This design is a 72-residue minibinder against a MobQ family relaxase from Enterobacterales, one of the enzymes that nick plasmid DNA to start its transfer between bacteria. Every structure and every change in binding described here is a computational estimate, not a measurement.

Target sequence: MAIFHQNFKILTRTTKDGKSKSSLYLAAYNNRERLTDELTGQTFDYTKKDDLYTNGIILPDGAPEHFRDRSTLWNSAERAESRKDSQLCRSFIVALPRELNGEQNEELLQQYIKKNFVKKGMCADYAIHGINSKNPHAHVMLTMREVNQHGFCAKKNRDWNKKQNMDIWRRSWAVS

Starting binder sequence: MKFRFVLFYKDGSYAVFIEEAEDEDHDEVFSRVLDQLRSIPGFDENKAQLVLVEDFDDSEDISSFSDFLASQ

Backbone model:
Amino acid sequence: MAIFHQNFKILTRTTKDGKSKSSLYLAAYNNRERLTDELTGQTFDYTKKDDLYTNGIILPDGAPEHFRDRSTLWNSAERAESRKDSQLCRSFIVALPRELNGEQNEELLQQYIKKNFVKKGMCADYAIHGINSKNPHAHVMLTMREVNQHGFCAKKNRDWNKKQNMDIWRRSWAVS
Amino acid sequence: MKFRFVLFYKDGSYAVFIEEAEDEDHDEVFSRVLDQLRSIPGFDENKAQLVLVEDFDDSEDISSFSDFLASQ
């Protein structure tokens, strides 16, 4: 039996070539929205893409309700990260079963995200693309810090970077 | 840009491979890779799950997608 030890990719603010990255770019891209990074003033606009079926933000218990606003959530995450090499978010893309409809796929995805990430204290931002295409898939972004009623906590939870998450995800995703 | 993929099989095994793309965004490269997997004789998409895990700058220890396809 093979054991998977891959971690999700962690988006960092500064690349090796010196370019700045932003979780607002990825959130705008995934959700087909226009979002502005308030630290830099950069605006990212993907509203003209026409493949978004549905999206959502799932918050852990105790999170501030205003984190349900996507610009607020990711700008707050950006503000919580002071270093140029800060880890901004986790992200991945997963293929969705073509035999399930949009409602079934969203339910499957939400249950997976809640069980594996939100229950641990992550905020999640997901988007489902191309549900009626030959390649339905989901984008998922996860926050790096625990939250409370005042926002993101000062300390990151190092247990969240363990490679075992993909093994757990594989088992809970195998509905058929 | 380099895109890291994991292909999970229902039996618990998996493959990891890298695909480079210059003029494709994440959605485009994901769809192209999935289409090419479906072209493999005997590939059953109901017994496998493709995940894109994000790009990496240093991936030289991992097989390319073309090498993976050739091994099938």

In the predicted complex, the binder lays its first helix and third strand against the target. Strand 3 pairs backbone to backbone with the target strand at Ile93 and Ala95, through binder Leu50 and Leu52. On helix 1, binder Phe30 packs on target Ile93, Val94, Ala95 and His137. Nearby, binder Asp27 hydrogen-bonds to target Tyr29 and to His129, His137 and His139, and forms a salt bridge with Arg32. Further along the helix, binder Asp35 and Arg38 meet target Lys134, Asn135 and Arg98. This design is the first reference.

### Leu34→Glu

What happens when Leu34, on helix 1 of the binder, becomes a glutamate? The swap is predicted to diminish binding, so the starting design remains the reference. Leu34 packs on target Asn135, whereas Glu34 forms a salt bridge with target Lys134. The binder also settles in a different pose, so the new charge pair cannot be weighed alone. Perhaps it does not repay the apolar contact given up.

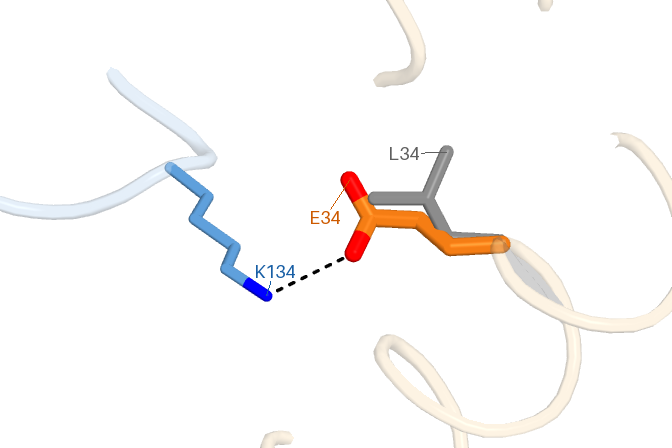
Leu34→Glu near target Lys134, with the old binder laid onto the new pose; old side chain gray, new one orange, target residues blue. Throughout, dashed lines are the polar contacts of just the one model drawn; the description keeps to bonds found in a majority of the models.

### Phe8→Tyr

Does Phe8, on strand 1, do better with a hydroxyl group? This mutant is predicted to boost binding, and it becomes the reference. The contacts do not explain why: Phe8 packs on target Phe4, Met166 and Arg170, while Tyr8 has no steady target contact, and neighboring Val6 loses its packing on Phe4. One possibility is that the more polar tyrosine better tolerates a partly exposed position.

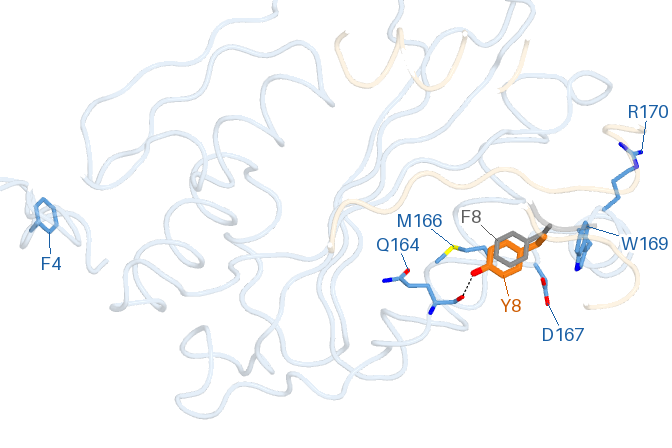
Phe8→Tyr beside target Phe4, Met166 and Arg170.

### Asp35→Leu with Asp55→Tyr

Can two acidic residues, Asp35 on helix 1 and Asp55 in a loop, be traded for leucine and tyrosine? Together the swaps are predicted to diminish binding, and the reference stands. Asp35 has a salt bridge with target Lys134 and a hydrogen bond to Asn135; Leu35 touches nothing steadily. Tyr55 does gain packing on target Lys9. The likely cost is the lost charge pairing at position 35, though the pair was not tested separately.

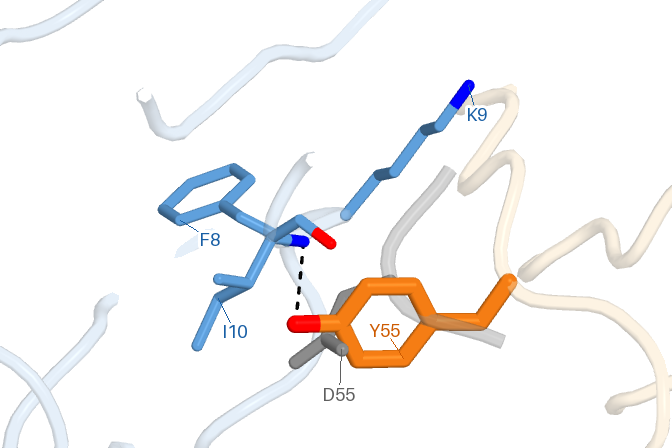
Asp55→Tyr near target Phe8, Lys9 and Ile10, with the old binder laid onto the new pose.

### Phe30→Tyr with Leu52→Pro

How does the interface respond if helix residue Phe30 becomes tyrosine while strand 3 residue Leu52 becomes proline? Binding is predicted to diminish sharply, and the reference is unchanged. In the reference, Phe30 packs on target Ile93, Val94, Ala95 and His137, and Leu52 both packs on Ile93 and pairs with its backbone. The model cannot place the mutant reliably, so there are no new contacts to interpret, and neither swap can be singled out.

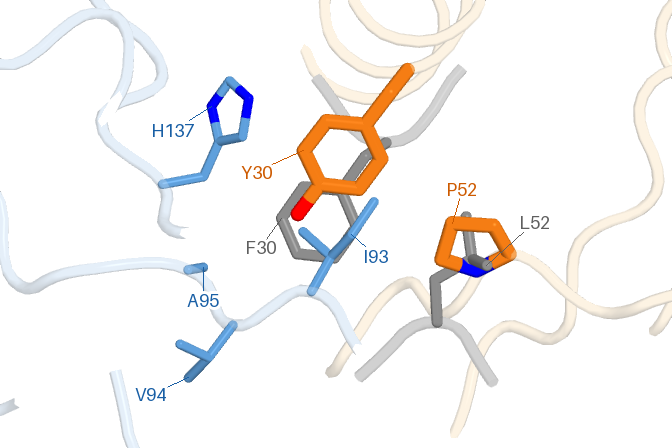
Phe30→Tyr and Leu52→Pro around target Ile93, Val94, Ala95 and His137.

### Phe30→Thr

What if Phe30 alone shrinks to threonine? The swap is predicted to diminish binding by a wide margin, leaving the reference in place. The packing on Ile93, Val94, Ala95 and His137 dwindles to a faint touch on Ile93. Leu34 and Tyr8 pick up some packing elsewhere, but Asp27 loses its backbone hydrogen bond to target Tyr29. Threonine is probably too small and too polar to replace the aromatic ring on this largely apolar patch.

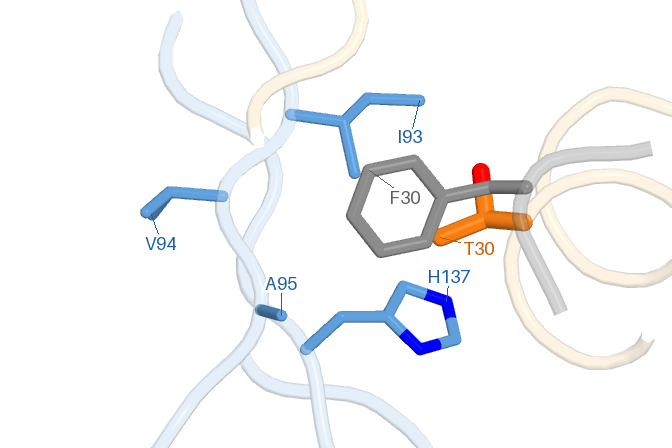
Phe30→Thr facing target Ile93, Val94, Ala95 and His137.

### Asp27→Glu with Glu45→Arg

Would a longer acid at helix position 27, combined with a reversed charge at loop position 45, suit the target? The double mutant is predicted to diminish binding greatly, so it is not carried forward. Glu27 keeps the hydrogen bonds to Tyr29 and the histidines and the salt bridge with Arg32, but loses the backbone hydrogen bond to Tyr29. Glu45 has a salt bridge with target Arg98; Arg45 sits against that same positive charge. Repulsion there may contribute, but the pose also shifts and the swaps came together.

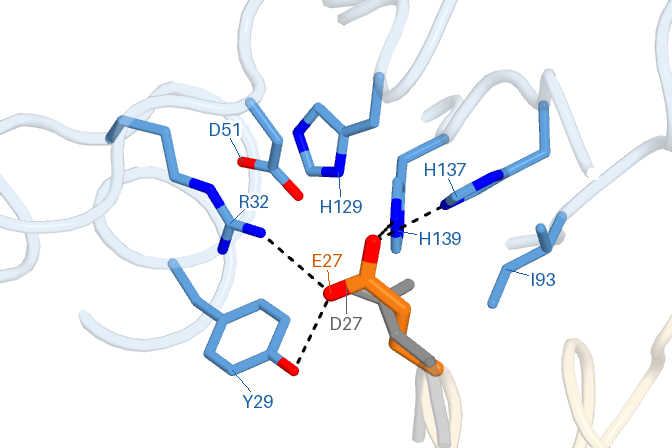
Asp27→Glu among target Tyr29, Arg32, His129, His137 and His139.

### Phe30→Tyr with Gln49→Ile

Can tyrosine at position 30 work alongside an isoleucine at strand 3 position 49? The prediction is a large loss: the pair is expected to diminish binding heavily, and the reference stays. There, Phe30 fills the patch around Ile93 to Ala95, and the side chain of Gln49 packs on Val94 and hydrogen-bonds to the backbone of Ala95. The mutant has no reliable modelled placement, so the contacts cannot show which swap does the harm.

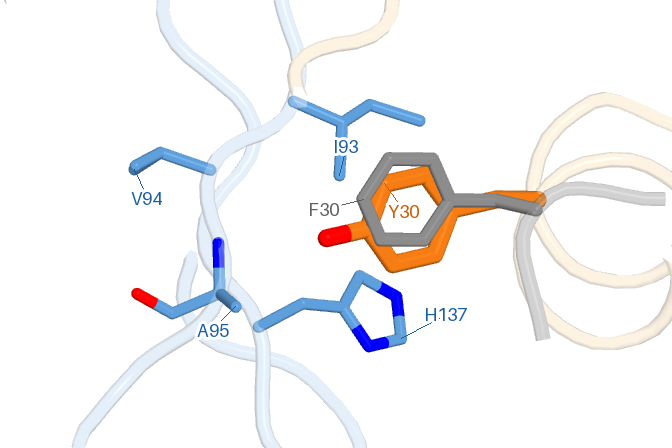
Phe30→Tyr near target Ile93, Val94, Ala95 and His137.

### Arg38→Gln

Does Arg38, late in helix 1, need its positive charge, given that target Arg98 lies close by? Replacing it with glutamine is predicted to diminish binding, and the reference holds. Gln38 hydrogen-bonds to Arg98 and removes the like-charge contact. However, it loses the arginine's hydrogen bonds to Asn135 and the backbone of Lys134. The shorter side chain probably cannot serve all of these partners.

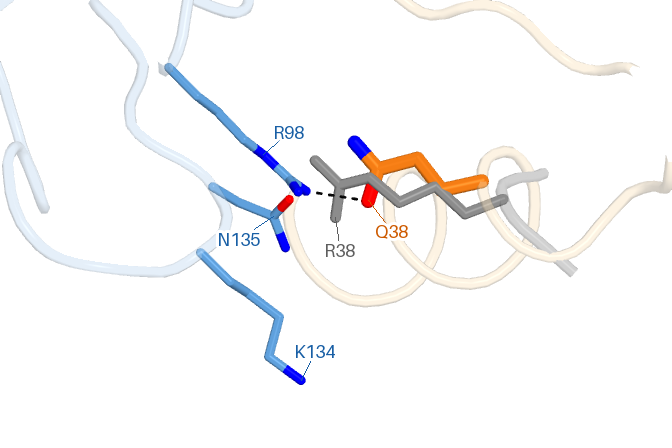
Arg38→Gln beside target Arg98, Lys134 and Asn135.

### Gln49→Ile with Asp57→Asn

What does isoleucine do at position 49 when the accompanying swap is Asp57→Asn, in a loop? This mutant is predicted to boost binding and becomes the reference. Ile49 gives up the hydrogen bond to the Ala95 backbone and the packing on Val94, and packs on target Trp173 instead. Asn57 only grazes Asp17. Binder Val53 also gains backbone pairing with target Lys9. An apolar side chain plausibly suits the surface near Trp173, but the two swaps are not separated.

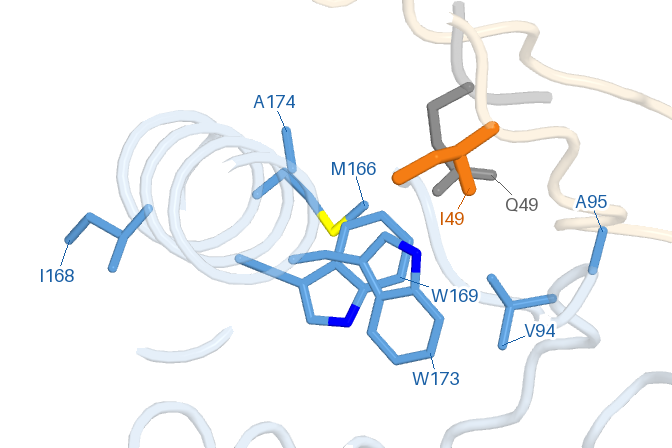
Gln49→Ile near target Val94, Ala95, Ile168 and Trp173.

### Tyr14→Asp with Ile49→Tyr

Could a larger aromatic serve at position 49, with Tyr14 on strand 2 changed to aspartate? The combination is predicted to diminish binding severely, and the reference is kept. Tyr49 packs on target Val94 and Ala174 rather than Trp173, and Asp14 only brushes His5. The pose shifts, and Val53 loses its backbone pairing with Lys9. Tyrosine's bulk may be hard to fit beside this strand, though Asp14 could share the blame.

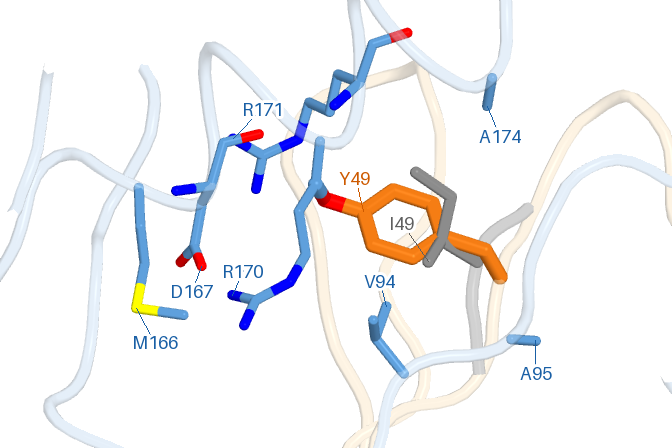
Ile49→Tyr near target Val94, Ala95, Met166 and Ala174.

### Asp25→Ala with Arg38→Lys

Can the loop give up the charge of Asp25 while Arg38 becomes the other common basic residue, lysine? The mutant is predicted to diminish binding, so the reference does not change. Ala25 packs on target Tyr29 but loses the hydrogen bond to it and the salt bridge with Lys49. Lys38 keeps the hydrogen bonds to Asn135 and the Lys134 backbone, yet no longer packs on Arg98. As the pose shifts, Asp27 also loses its hydrogen bonds to the target histidines. The missing charge at position 25 is a plausible cause, not a proven one.

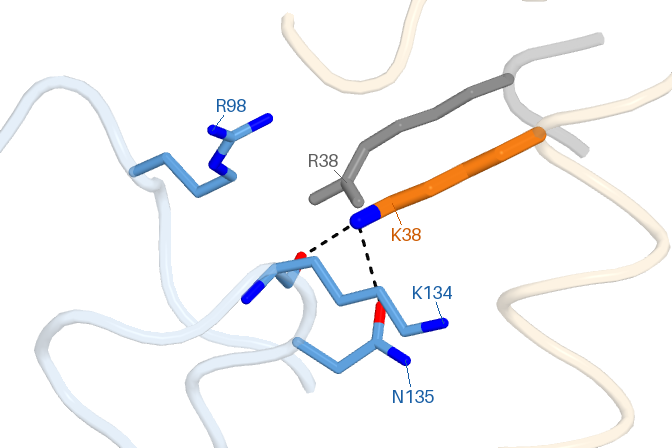
Arg38→Lys beside target Arg98, Lys134 and Asn135.

### His26→Tyr with Ile49→Val

What if His26, at the start of helix 1, becomes tyrosine and Ile49 is trimmed to valine? The pair is predicted to boost binding, and this mutant is the new reference. Tyr26 keeps the packing on target Tyr29 and Ile93, adds Leu26, and its backbone hydrogen-bonds to Tyr29. Val49 packs on Ile168 instead of Trp173. Tyrosine's larger aromatic face is a reasonable explanation, but Val49 may contribute too.

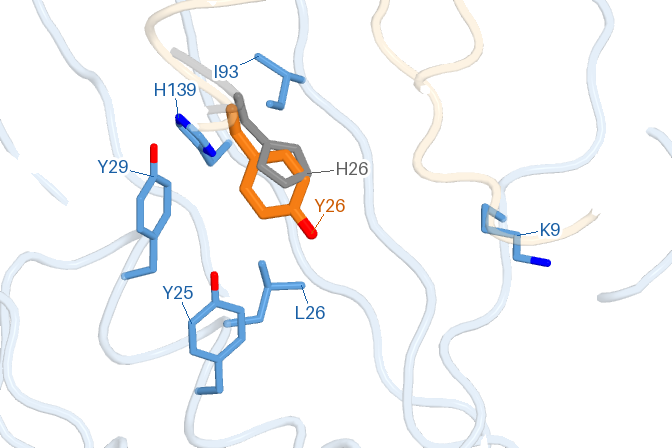
His26→Tyr near target Leu26, Tyr29 and Ile93.

### Phe3→Tyr with Tyr8→Phe

Is the hydroxyl at position 8 still useful, and does one help at position 3 on the same strand? Adding it at 3 while removing it at 8 is predicted to diminish binding, and the reference stays put. Neither Phe3 nor Tyr3 has a steady target contact. Phe8 packs on target Ile3 and Met166 rather than Phe4, so it is not short of apolar contact. Those contacts do not account for the loss, and the swaps cannot be untangled.

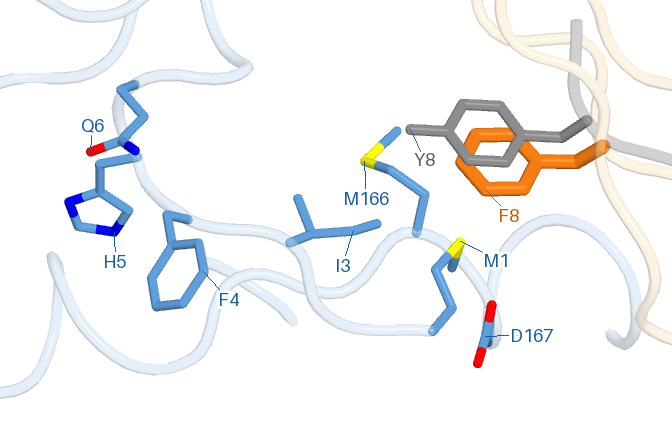
Tyr8→Phe around target Ile3, Phe4 and Met166.

### Glu45→Tyr

Can an aromatic ring stand in for the charge of Glu45? On its own, this swap is predicted to diminish binding, so the reference remains. Glu45 forms a salt bridge with target Arg98; Tyr45 packs on that arginine instead. The pose shifts as well, and Ser31 loses its packing on Asn135. Packing without a negative charge is probably a weaker answer to an arginine.

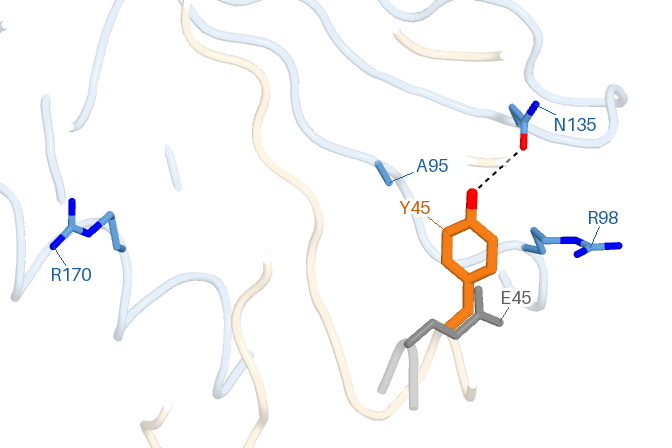
Glu45→Tyr beside target Arg98.

### Leu34→Tyr with Asp35→Pro

How much change can the middle of helix 1 take if Leu34 becomes tyrosine and Asp35 becomes proline? Binding is predicted to diminish dramatically, and the reference is retained. Tyr34 merely grazes target Arg98, while Pro35 loses the salt bridge with Lys134 and the hydrogen bond to Asn135. The pose shifts, and Phe30 no longer packs on Val94. Losing the charge of Asp35 likely matters, but the effects of the two swaps are entangled.

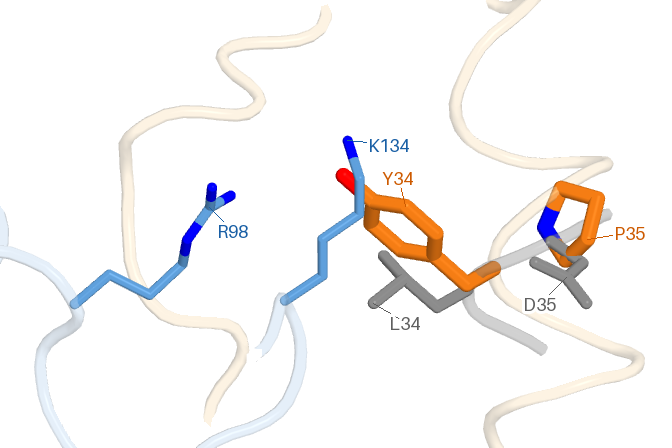
Leu34→Tyr and Asp35→Pro near target Arg98 and Lys134, with the old binder laid onto the new pose.

### Val49→Thr

Is shape alone enough at position 49, where threonine is close to valine in size but more polar? The swap is predicted to diminish binding, leaving the reference as it was. Val49 packs on target Ile168, while Thr49 makes only faint contact with Val94, Ala95 and Trp173. The pose shifts, and Asp55 loses its salt bridge with Lys9. Threonine's polarity is the simplest explanation for the poorer fit.

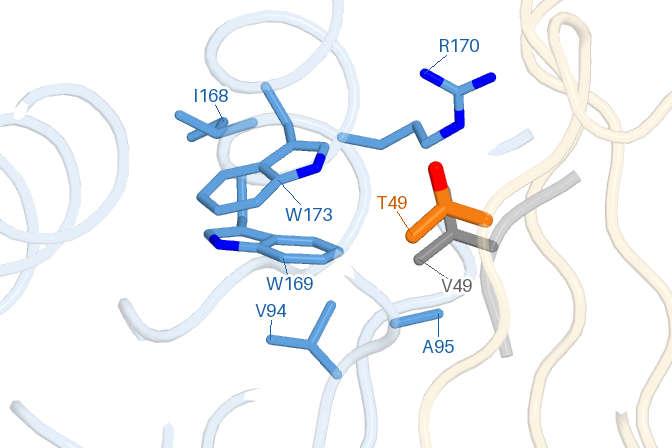
Val49→Thr near target Val94, Ala95, Ile168 and Trp173.

### Tyr8→Ile with Asp27→Ser

Can position 8 go aliphatic while Asp27 loses its charge? Together these swaps are predicted to diminish binding, and the reference is not replaced. Ile8 packs on target Phe4 and Met166. Ser27 keeps hydrogen bonds to His137, His139 and, through its backbone, Tyr29, but loses the salt bridge with Arg32 and the hydrogen bond to His129. The missing negative charge is a likely contributor, though Ile8 cannot be cleared.

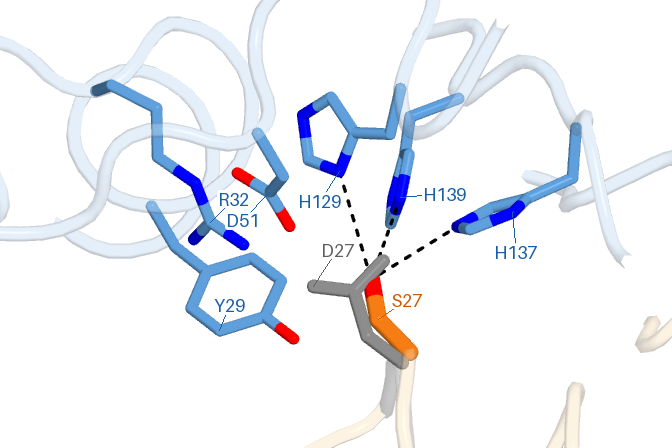
Asp27→Ser among target Tyr29, Arg32, His129, His137 and His139.

### The best design

The overall best is the mutant that brought in Tyr26 and Val49, on top of the earlier Tyr8 and Asn57. It is predicted to bind far better than the starting design, and its modelled interface is confident.

Final binder sequence: MKFRFVLYYKDGSYAVFIEEAEDEDYDEVFSRVLDQLRSIPGFDENKAVLVLVEDFNDSEDISSFSDFLASQ

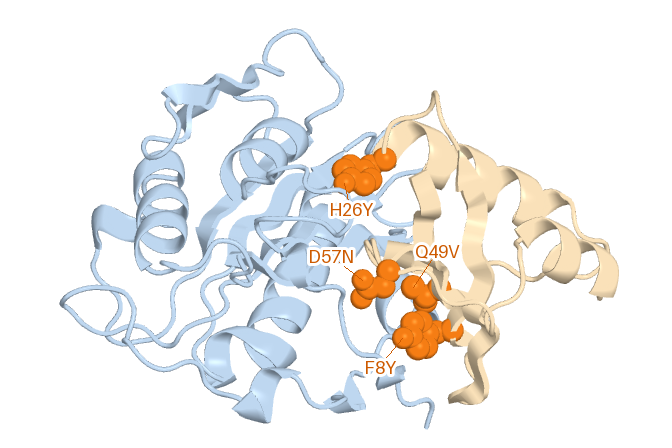
The whole final complex, with the target in pale blue, the binder in pale orange and the side chains that differ from the start as orange spheres.

### What this target wants from a binder

The predictions favor an apolar, aromatic center bordered by well-placed charges. Phe30 is the clearest anchor: the patch around target Ile93, Val94, Ala95 and His137 calls for a large apolar ring. Threonine alone costs a great deal, and tyrosine fares badly in both combinations tried. At position 49, the better designs carry isoleucine or valine, each introduced with another swap; polar threonine is worse by itself, and tyrosine fails in company.

Tyrosine is favored at position 8, although the contacts do not say why, and at position 26, where it reaches target Leu26, Tyr29 and Ile93 but arrived together with Val49. Leu34 is best left alone, since glutamate is worse by itself.

Around the edge, charge should match the target. Glu45 answers Arg98, and tyrosine does not replace it. Arg38 reaches Asn135 and the Lys134 backbone better than glutamine does. Asp25, Asp27 and Asp35 face target Lys49, Arg32 and Lys134, and every mutant that alters one of them is predicted to be worse, though always alongside another swap. The predictions therefore advise against shrinking or adding polarity to the center, removing the acids that face basic residues, or placing new positive charge beside Arg98.